Biochemist: The target is dTTP/UTP pyrophosphatase from Latilactobacillus sakei subsp. sakei: MFILASQSPRRQALLKRVVNDFEVQPAQIDEHETPLTAPGDYVQTLAQRKGEAVAVQYPTATILAADTAISFQGTLYGKPKDRQDAYEMLRQLSGQTHQVYTGLWLMKDGLVQQKVVQTDVTFWHLSTAEIEQYLDQNEYADKAGAYGIQGAGALLINKVNGDFYNVVGLPVSTVARMLQN

The starting design is a 69-residue minibinder: DDLFDKLDSMSQEELEEYFELMKRLYRRARRKIRENEGGERQHWEFLRQLYDYILQIIREFYGIDDYNY

The predicted pose of the binder on its target:
């Protein structure tokens, strides 16, 4: 039995490219209990906590857990509190390259593998008007860094260096490689 | 999820038209990658990957059986 320890619709959709059949079992953890550390360490720790929580209930399953965060200049960017916070996040990321980190935790046949995948995302230089027009689409509220790649947030992005699917929510080629081990 | 919400709101006819649009944009992006270098090529690579992802979501979750693009 293969279990994805995530409720993310994007991760479910992406995992289907690698695994034909899997169950979804969201991890029941309090993410606020995880200290804010360096971005790679943070996502690795959260992915581990999610995977281990599910493994207690399904100890013989193959379990994949993941956590994704946005970082700029070493600082983690969470979900914006309101429109003004979202504006300030986008203003800071404007014309800059920021990082998307995903921590992966895989248990297979009782053996655990962990990986952290980094992708660089470069925004266009954004005018105040461009930021306000994006915010008017009401897509910012529940997204780290106030944007998502697959909606109107795509218009903010100049280029991506690294795994594109990592920015969506799951670095599928890395997952495929981990499963081959 | 903004993409799934958008697609869920479409009629079958709207979905087929949107899928055809994404195919055209995907093919254009592939052509632009071949015609460009440097930062412009990188931007077209981002767009190609975005359109490919949208096409795959529509095929996998909305039942369009068309892989010719």
């Amino acid at each position: 039995m293969f279990i994805l320890a995530s409720q993310s619709p994007r991760r479910q959709a992406l995992l289907k490219r690698v695994v034909n059949d899997f169950e979804v079992q969201p991890a029941q953890i309090d993410e606020h209990e995880t200290p804010l550390t360096a971005p790679g360490d943070y996502v690795q720790t959260l992915a581990q906590r999610k995977g281990e929580a599910v493994a207690v209930q399904y100890p013989t399953a193959t379990i994949l857990a993941a956590d994704t965060a946005i970082s700029f200049q070493g600082t983690l960017y969470g979900k914006p509190k309101d429109r003004q916070d979202a504006y300030e996040m986008l203003r800071q990321l404007s014309g800059q390259t920021h990082q998307v980190y995903t921590g992966l935790w895989l248990m297979k046949d009782g053996l655990v593998q962990q990986k952290v995948v980094q992708t660089d995302v470069t925004f266009w230089h954004l005018s105040t008007a461009e930021i306000e027009q994006y915010l008017d689409q009401n897509e910012y509220a529940d997204k780290a860094g106030a944007y998502g790649i697959q909606g109107a947030g795509a218009l903010l992005i100049n280029k991506v260096n690294g795994d594109f699917y990592n920015v969506v929510g799951l670095p599928v080629s890395t997952v495929a490689r981990m499963l081959q081990n | 999820d903004d993409l799934f919400d958008k697609l869920d709101s479409m009629s079958q006819e709207e979905l087929e038209e949107y899928f055809e649009l994404m195919k055209r944009l995907y093919r254009r992006a592939r052509r632009k990658i071949r015609e460009n270098e440097g930062g412009e090529r990188q931007h077209w690579e981002f767009l190609r990957q975005l359109y490919d992802y949208i096409l795959q979501i529509i095929r996998e979750f909305y039942g369009i059986d068309d892989y010719n693009y």

Where do they meet?

Structural biologist: The binder's third helix lies across a largely hydrophobic target patch that includes Ile149, Ala154, Val160, Phe164 and Tyr165. Its N-terminus sits by the target's charged Arg10, Glu139 and Lys143. All structures and binding effects here are computed, not measured.

Biochemist: Each mutant is made from, and compared with, the best binder so far, the template. What does Asp2Tyr + Leu50Trp do to affinity?

Structural biologist: It sharply lowers predicted affinity. In the template, Asp2 forms a salt bridge with target Lys143, and Leu50 rests against target Phe164. The mutant has no reliable pose. Lost charge pairing or crowding by tryptophan could be responsible, but the swaps aren't separated.

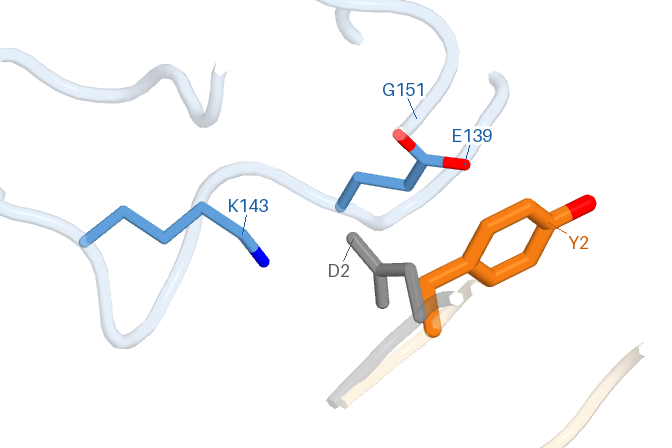
Asp2Tyr overlaid on the template's pose, with the old side chain gray, the new one orange, and target Glu139, Lys143 and Gly151 blue. Dashes in these pictures mark polar contacts in a single prediction; the text follows the consensus of the predictions, so the two can differ.

Biochemist: Does Phe46Tyr + Gln49Glu make this a weaker binder?

Structural biologist: Yes, it is predicted to be much weaker. Binder Phe46 nestles among target Ile149, Ala154, Ile157, Val160 and Phe164, and binder Gln49 also leans on Phe164. The mutant can't be placed with confidence. Burying a hydroxyl or a charge against this greasy surface is plausibly costly.

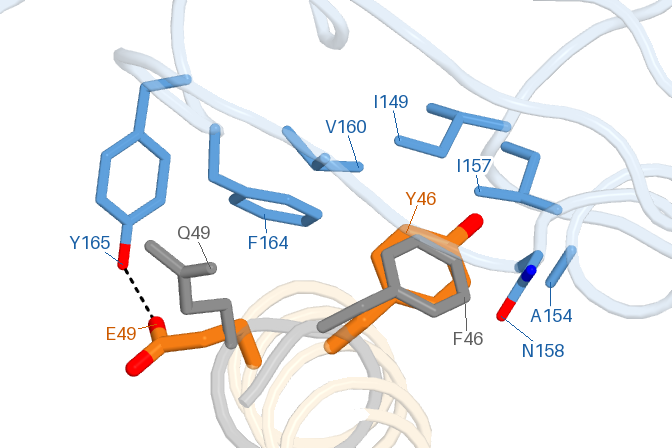
Phe46Tyr + Gln49Glu with target residues including Ile149, Ala154, Val160 and Phe164.

Biochemist: Would Gln49Arg likely compromise the binder's hold?

Structural biologist: Yes, severely, in the prediction. Glutamine lies against target Phe164, whereas arginine leaves no dependable binding arrangement. This single swap shows that position 49 is sensitive, perhaps to charge or extra bulk beside that ring.

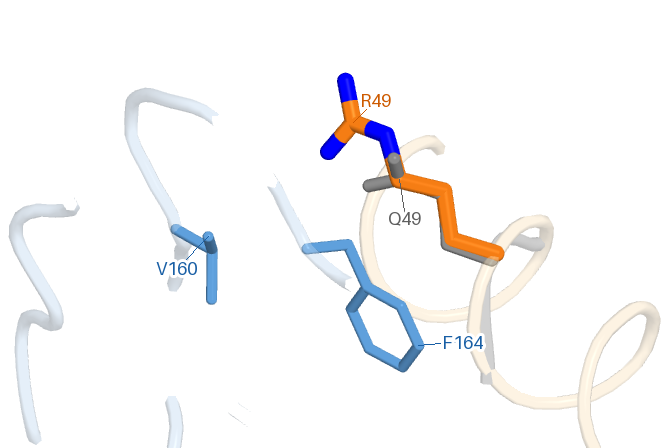
Gln49Arg overlaid on the template's pose, beside target Val160 and Phe164.

Biochemist: Say what Leu47Lys does to the interaction.

Structural biologist: It tightens the modelled interaction, and this mutant becomes the template. Neither residue at this third-helix position makes a steady contact with the target, so the contacts don't explain the gain. Lysine may simply suit a position exposed to water.

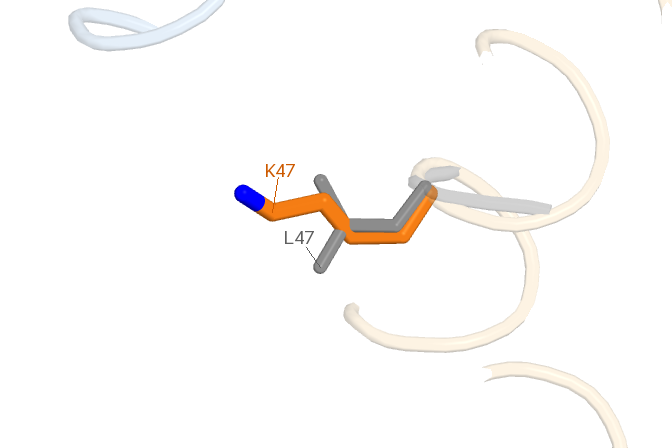
Leu47Lys, with no target residue near enough to draw.

Biochemist: Does Asp1Arg + Gln42Asn improve complementarity at the interface?

Structural biologist: No, predicted binding worsens. Binder Asp1 sits against target Pro9 and Arg10, forming a salt bridge with Arg10 and a hydrogen bond to target Gln150. Arginine merely grazes Arg10, whose charge it shares. The shorter Asn42 still touches target Lys159 but loses glutamine's hydrogen bond to it. Either loss could matter.

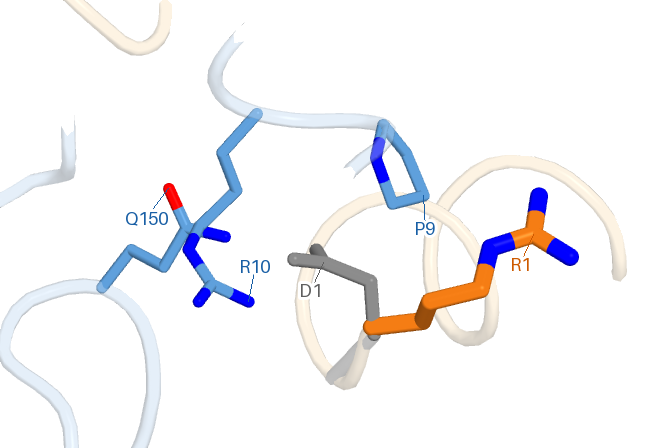
Asp1Arg with target Pro9, Arg10 and Gln150.

Biochemist: What does Asp1Thr alone do to affinity?

Structural biologist: It lowers computed affinity greatly, and the pose becomes uncertain. Threonine is small and polar but cannot reproduce aspartate's salt bridge to target Arg10, which suggests that the negative charge matters at the binder's tip.

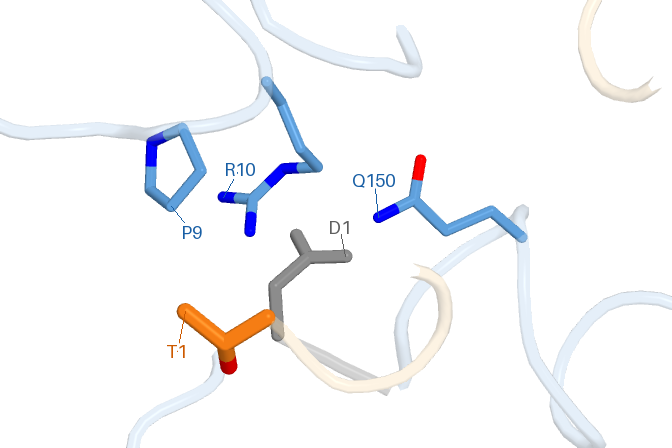
Asp1Thr overlaid on the template's pose, near target Pro9, Arg10 and Gln150.

Biochemist: Does Asp2Ile + His43Ser weaken the binder?

Structural biologist: No, predicted binding is about the same, and the template stays. Ile2 touches target Glu139 and Lys143, giving up the salt bridge to Lys143 but also the like-charge encounter with Glu139. Ser43 loses histidine's contact with target Trp124, keeps the hydrogen bond to the backbone of target Asn158, and adds another to that residue. Binder Gln56 also stops resting on target Arg17. Gains and losses may cancel.

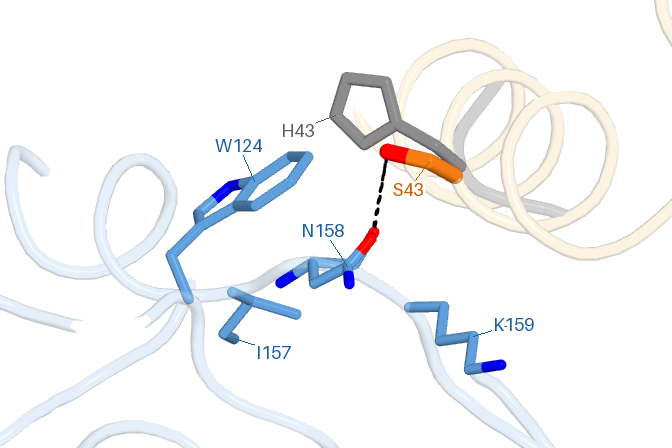
His43Ser with target Trp124, Ile157, Asn158 and Lys159.

Biochemist: Would Tyr53Arg likely compromise the hold?

Structural biologist: Yes, the expected hold is far weaker. Binder Tyr53 fits against target Leu14, Gln150, Phe164, Tyr165 and Val168, and no trustworthy pose emerges with arginine. A flexible, charged chain is probably a poor substitute for a ring in that mostly nonpolar setting.

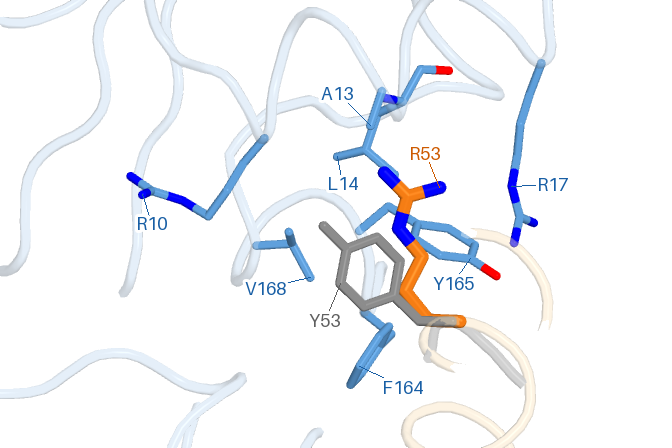
Tyr53Arg overlaid on the template's pose, with target residues including Leu14, Phe164, Tyr165 and Val168.

Biochemist: Tell me what Asp52Glu does to the interaction.

Structural biologist: Nothing notable; the predicted interaction holds, and the template keeps aspartate. Its hydrogen bond to target Tyr165 disappears, and glutamate finds no lasting partner, so that bond seems dispensable.

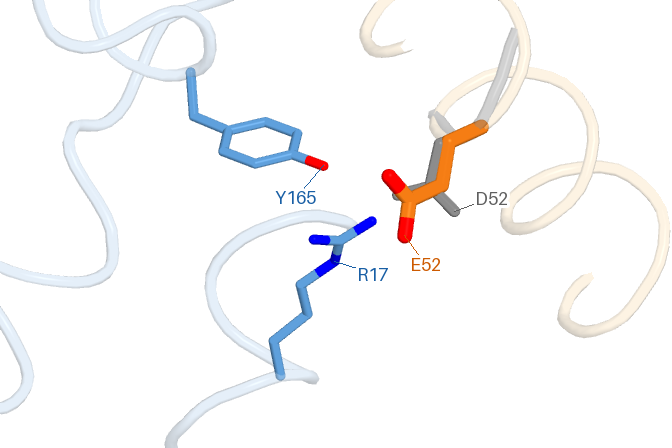
Asp52Glu with target Arg17 and Tyr165.

Biochemist: Does Ile33Val improve the fit?

Structural biologist: No, computed binding is essentially unchanged, so the swap isn't kept. This second-helix position has no consistent target contact before or after, and the binder apparently tolerates losing a methyl group there.

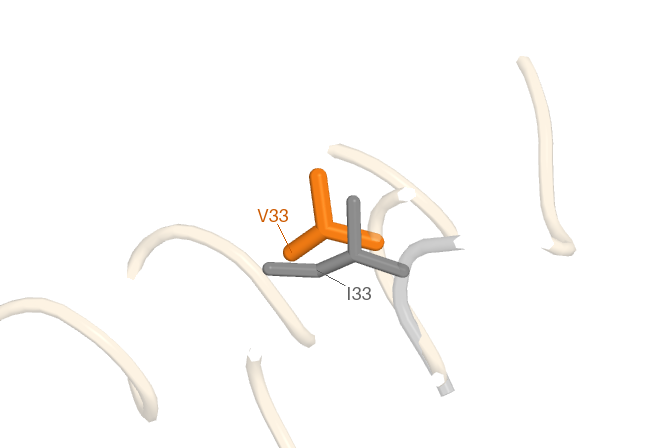
Ile33Val, with no target residue within drawing range.

Biochemist: What does Asp2Glu do to affinity?

Structural biologist: Nothing meaningful; predicted affinity holds steady, and the template stands. Glutamate preserves both the salt bridge to target Lys143 and the proximity to negatively charged target Glu139. Binder Asp1 loses its contact with target Pro9, at no evident cost.

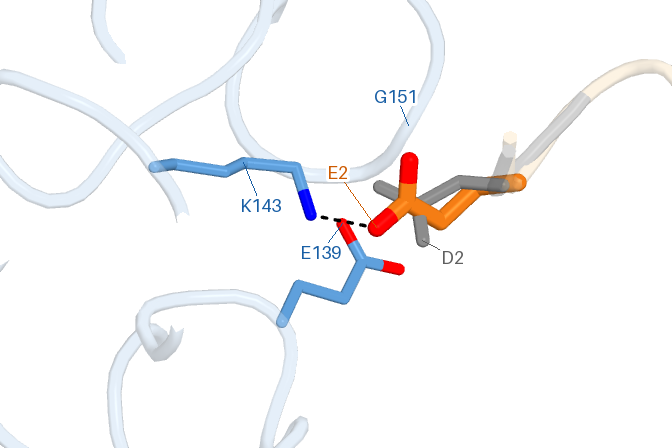
Asp2Glu with target Glu139, Lys143 and Gly151.

Biochemist: Does Phe46Ala + Asp52Tyr make a weaker binder?

Structural biologist: Yes, far weaker by prediction, with no convincing pose. Alanine cannot fill phenylalanine's place among target Ile149, Val160 and their neighbours, while tyrosine replaces the aspartate bonded to target Tyr165. Since that bond seems dispensable, I suspect the emptied pocket, though tyrosine's bulk could also hurt.

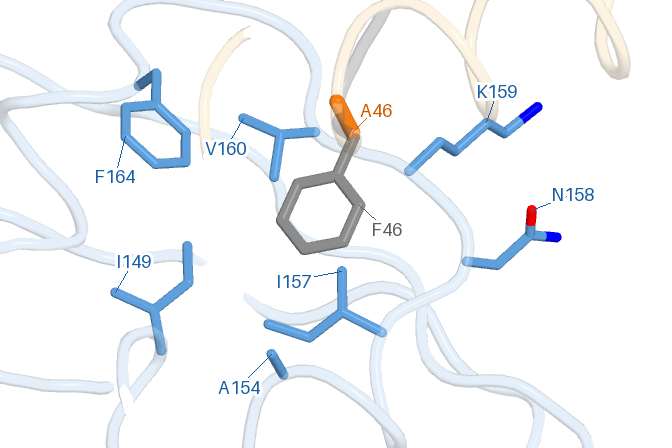
Phe46Ala overlaid on the template's pose, with target residues including Ile149, Ala154, Val160 and Phe164.

Biochemist: Would Tyr53Asp + Ile57Met likely compromise the hold?

Structural biologist: Yes, the modelled hold suffers badly, and the binder's placement is unresolved. Aspartate removes the ring lying against target Leu14, Tyr165 and Val168, whereas binder Ile57 only brushes target Ala13 to begin with. Alongside Tyr53Arg, this points toward the lost ring, without clearing methionine.

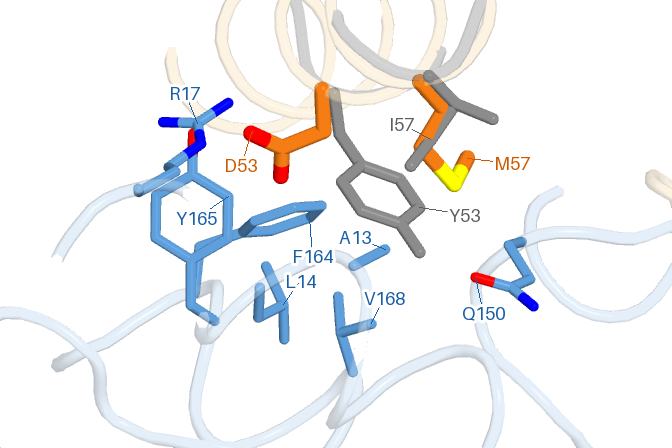
Tyr53Asp + Ile57Met overlaid on the template's pose, with target residues including Ala13, Leu14, Tyr165 and Val168.

Biochemist: Say what Gln56Trp + Arg59Asn does to the interaction.

Structural biologist: It tightens the predicted interaction, and both swaps join Leu47Lys in the template. Binder Gln56 touches and hydrogen-bonds to target Arg17. Tryptophan gives up that bond but lies against both Arg17 and target Ala13. A broad ring suits arginine's flat, charged end and alanine's methyl group, which may explain the gain. Position 59 has no steady target contact either way, but it could still contribute.

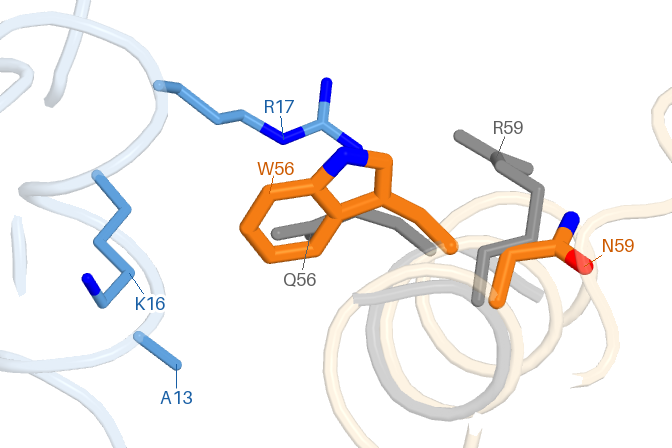
Gln56Trp + Arg59Asn with target Ala13, Lys16 and Arg17.

Biochemist: Does Trp56Glu improve complementarity?

Structural biologist: No, computed binding worsens. Glutamate gains a salt bridge with target Arg17 and a hydrogen bond to target Tyr165, but forfeits tryptophan's packing against Ala13 and Arg17. Covering this surface seems worth more than those polar bonds, perhaps because water competes for them.

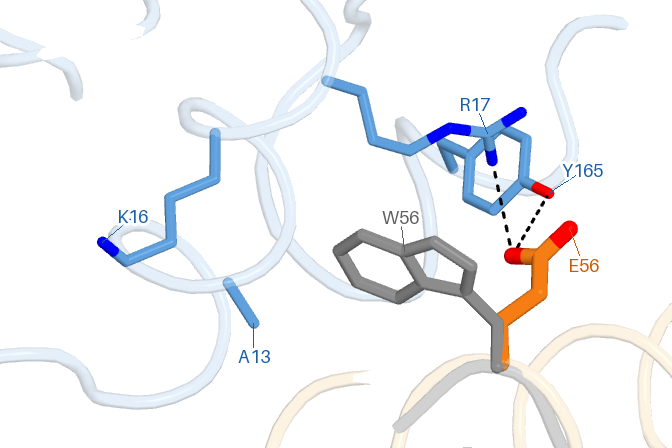
Trp56Glu with target Ala13, Lys16, Arg17 and Tyr165.

Biochemist: What does His43Trp + Gln49Phe do to affinity?

Structural biologist: It lowers predicted affinity steeply. In the template, His43 touches target Trp124 and bonds to the backbone of target Asn158, while Gln49 meets target Phe164. The mutant has no well-defined pose. Either larger side chain might crowd the interface.

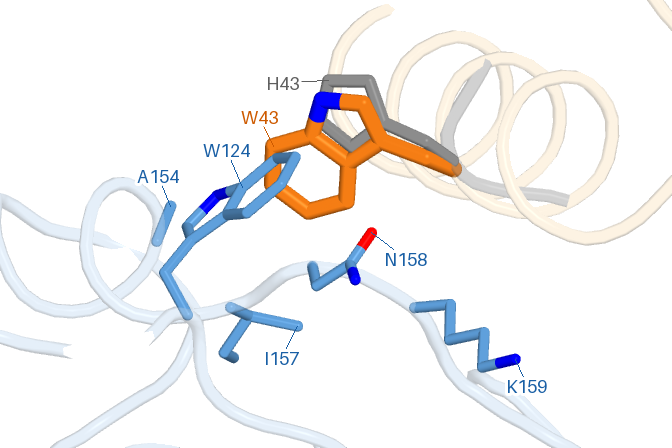
His43Trp overlaid on the template's pose, with target residues including Trp124, Ile157 and Asn158.

Biochemist: Does Asp1Phe + His43Leu weaken binding?

Structural biologist: Yes, it is expected to be weaker. Binder Phe1 leaves target Pro9, Arg10 and Gln150 to rest on target Glu139, with a backbone hydrogen bond to target Lys143. Binder Asp2 trades its contacts with those last residues for a hydrogen bond to Gln150. Leu43 touches target Trp124 and Asn158 but lacks histidine's hydrogen bond. The lost Arg10 salt bridge is a plausible cause, though not an isolated one.

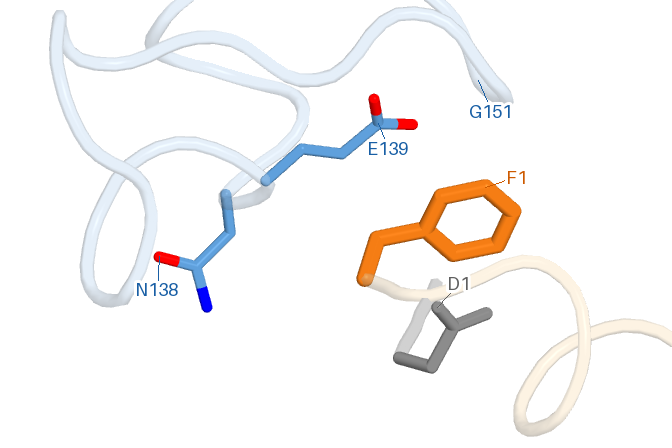
Asp1Phe with the old binder overlaid on the new pose, near target Asn138, Glu139 and Gly151.

Biochemist: Would Asp1Trp + Leu50Met likely compromise the hold?

Structural biologist: Yes, the predicted hold loosens. Trp1 keeps none of aspartate's steady contacts, and binder Asp2 loses touch with target Glu139. Met50 retains leucine's contact with target Phe164 and also reaches target Ala154, but any benefit apparently fails to offset the loss at position 1.

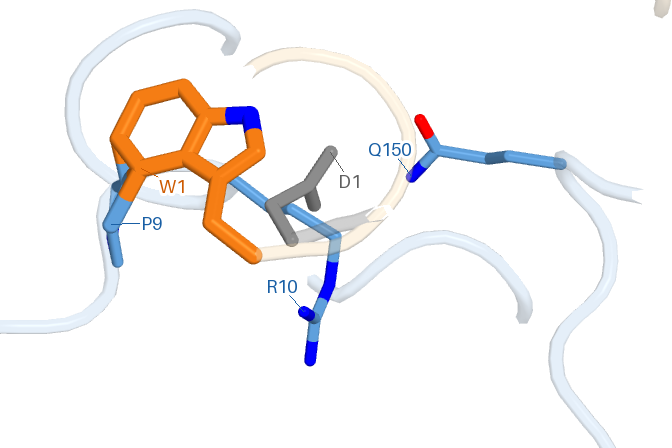
Asp1Trp with target Pro9, Arg10 and Gln150.

Biochemist: Which design comes out best overall?

Structural biologist: The one carrying Leu47Lys + Gln56Trp + Arg59Asn. It is predicted to bind far better than the starting design, with a confidently modelled interface. Its sequence is: DDLFDKLDSMSQEELEEYFELMKRLYRRARRKIRENEGGERQHWEFKRQLYDYILWIINEFYGIDDYNY

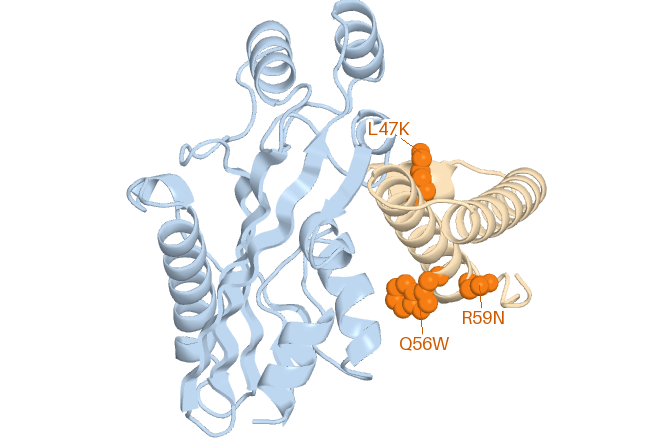
The whole final complex, with the target pale blue, the binder pale orange, and the side chains changed by Leu47Lys + Gln56Trp + Arg59Asn as orange spheres.

Biochemist: So what does this target want from a binder?

Structural biologist: The predictions favor aromatic residues along the binder's third helix: Phe46 in the pocket around target Ile149 and Val160, Tyr53 against target Leu14 and Tyr165, and Trp56 over target Ala13 and Arg17. They also favor aspartate at position 1, paired with target Arg10, and keeping Gln49 and Leu50 beside target Phe164. The evidence for positions 46 and 50 comes only from paired swaps. Lys47 helps without steady target contact, while Asn59's own contribution is unknown.

Binder positions 2, 33 and 52 tolerate conservative swaps, and serine at 43 is accepted alongside Ile2. The predictions argue against replacing Asp1, putting charge at 49 or 53, or trading Trp56 for glutamate. More tentatively, they discourage shrinking or hydroxylating Phe46 and introducing larger rings at 43, 49 or 50.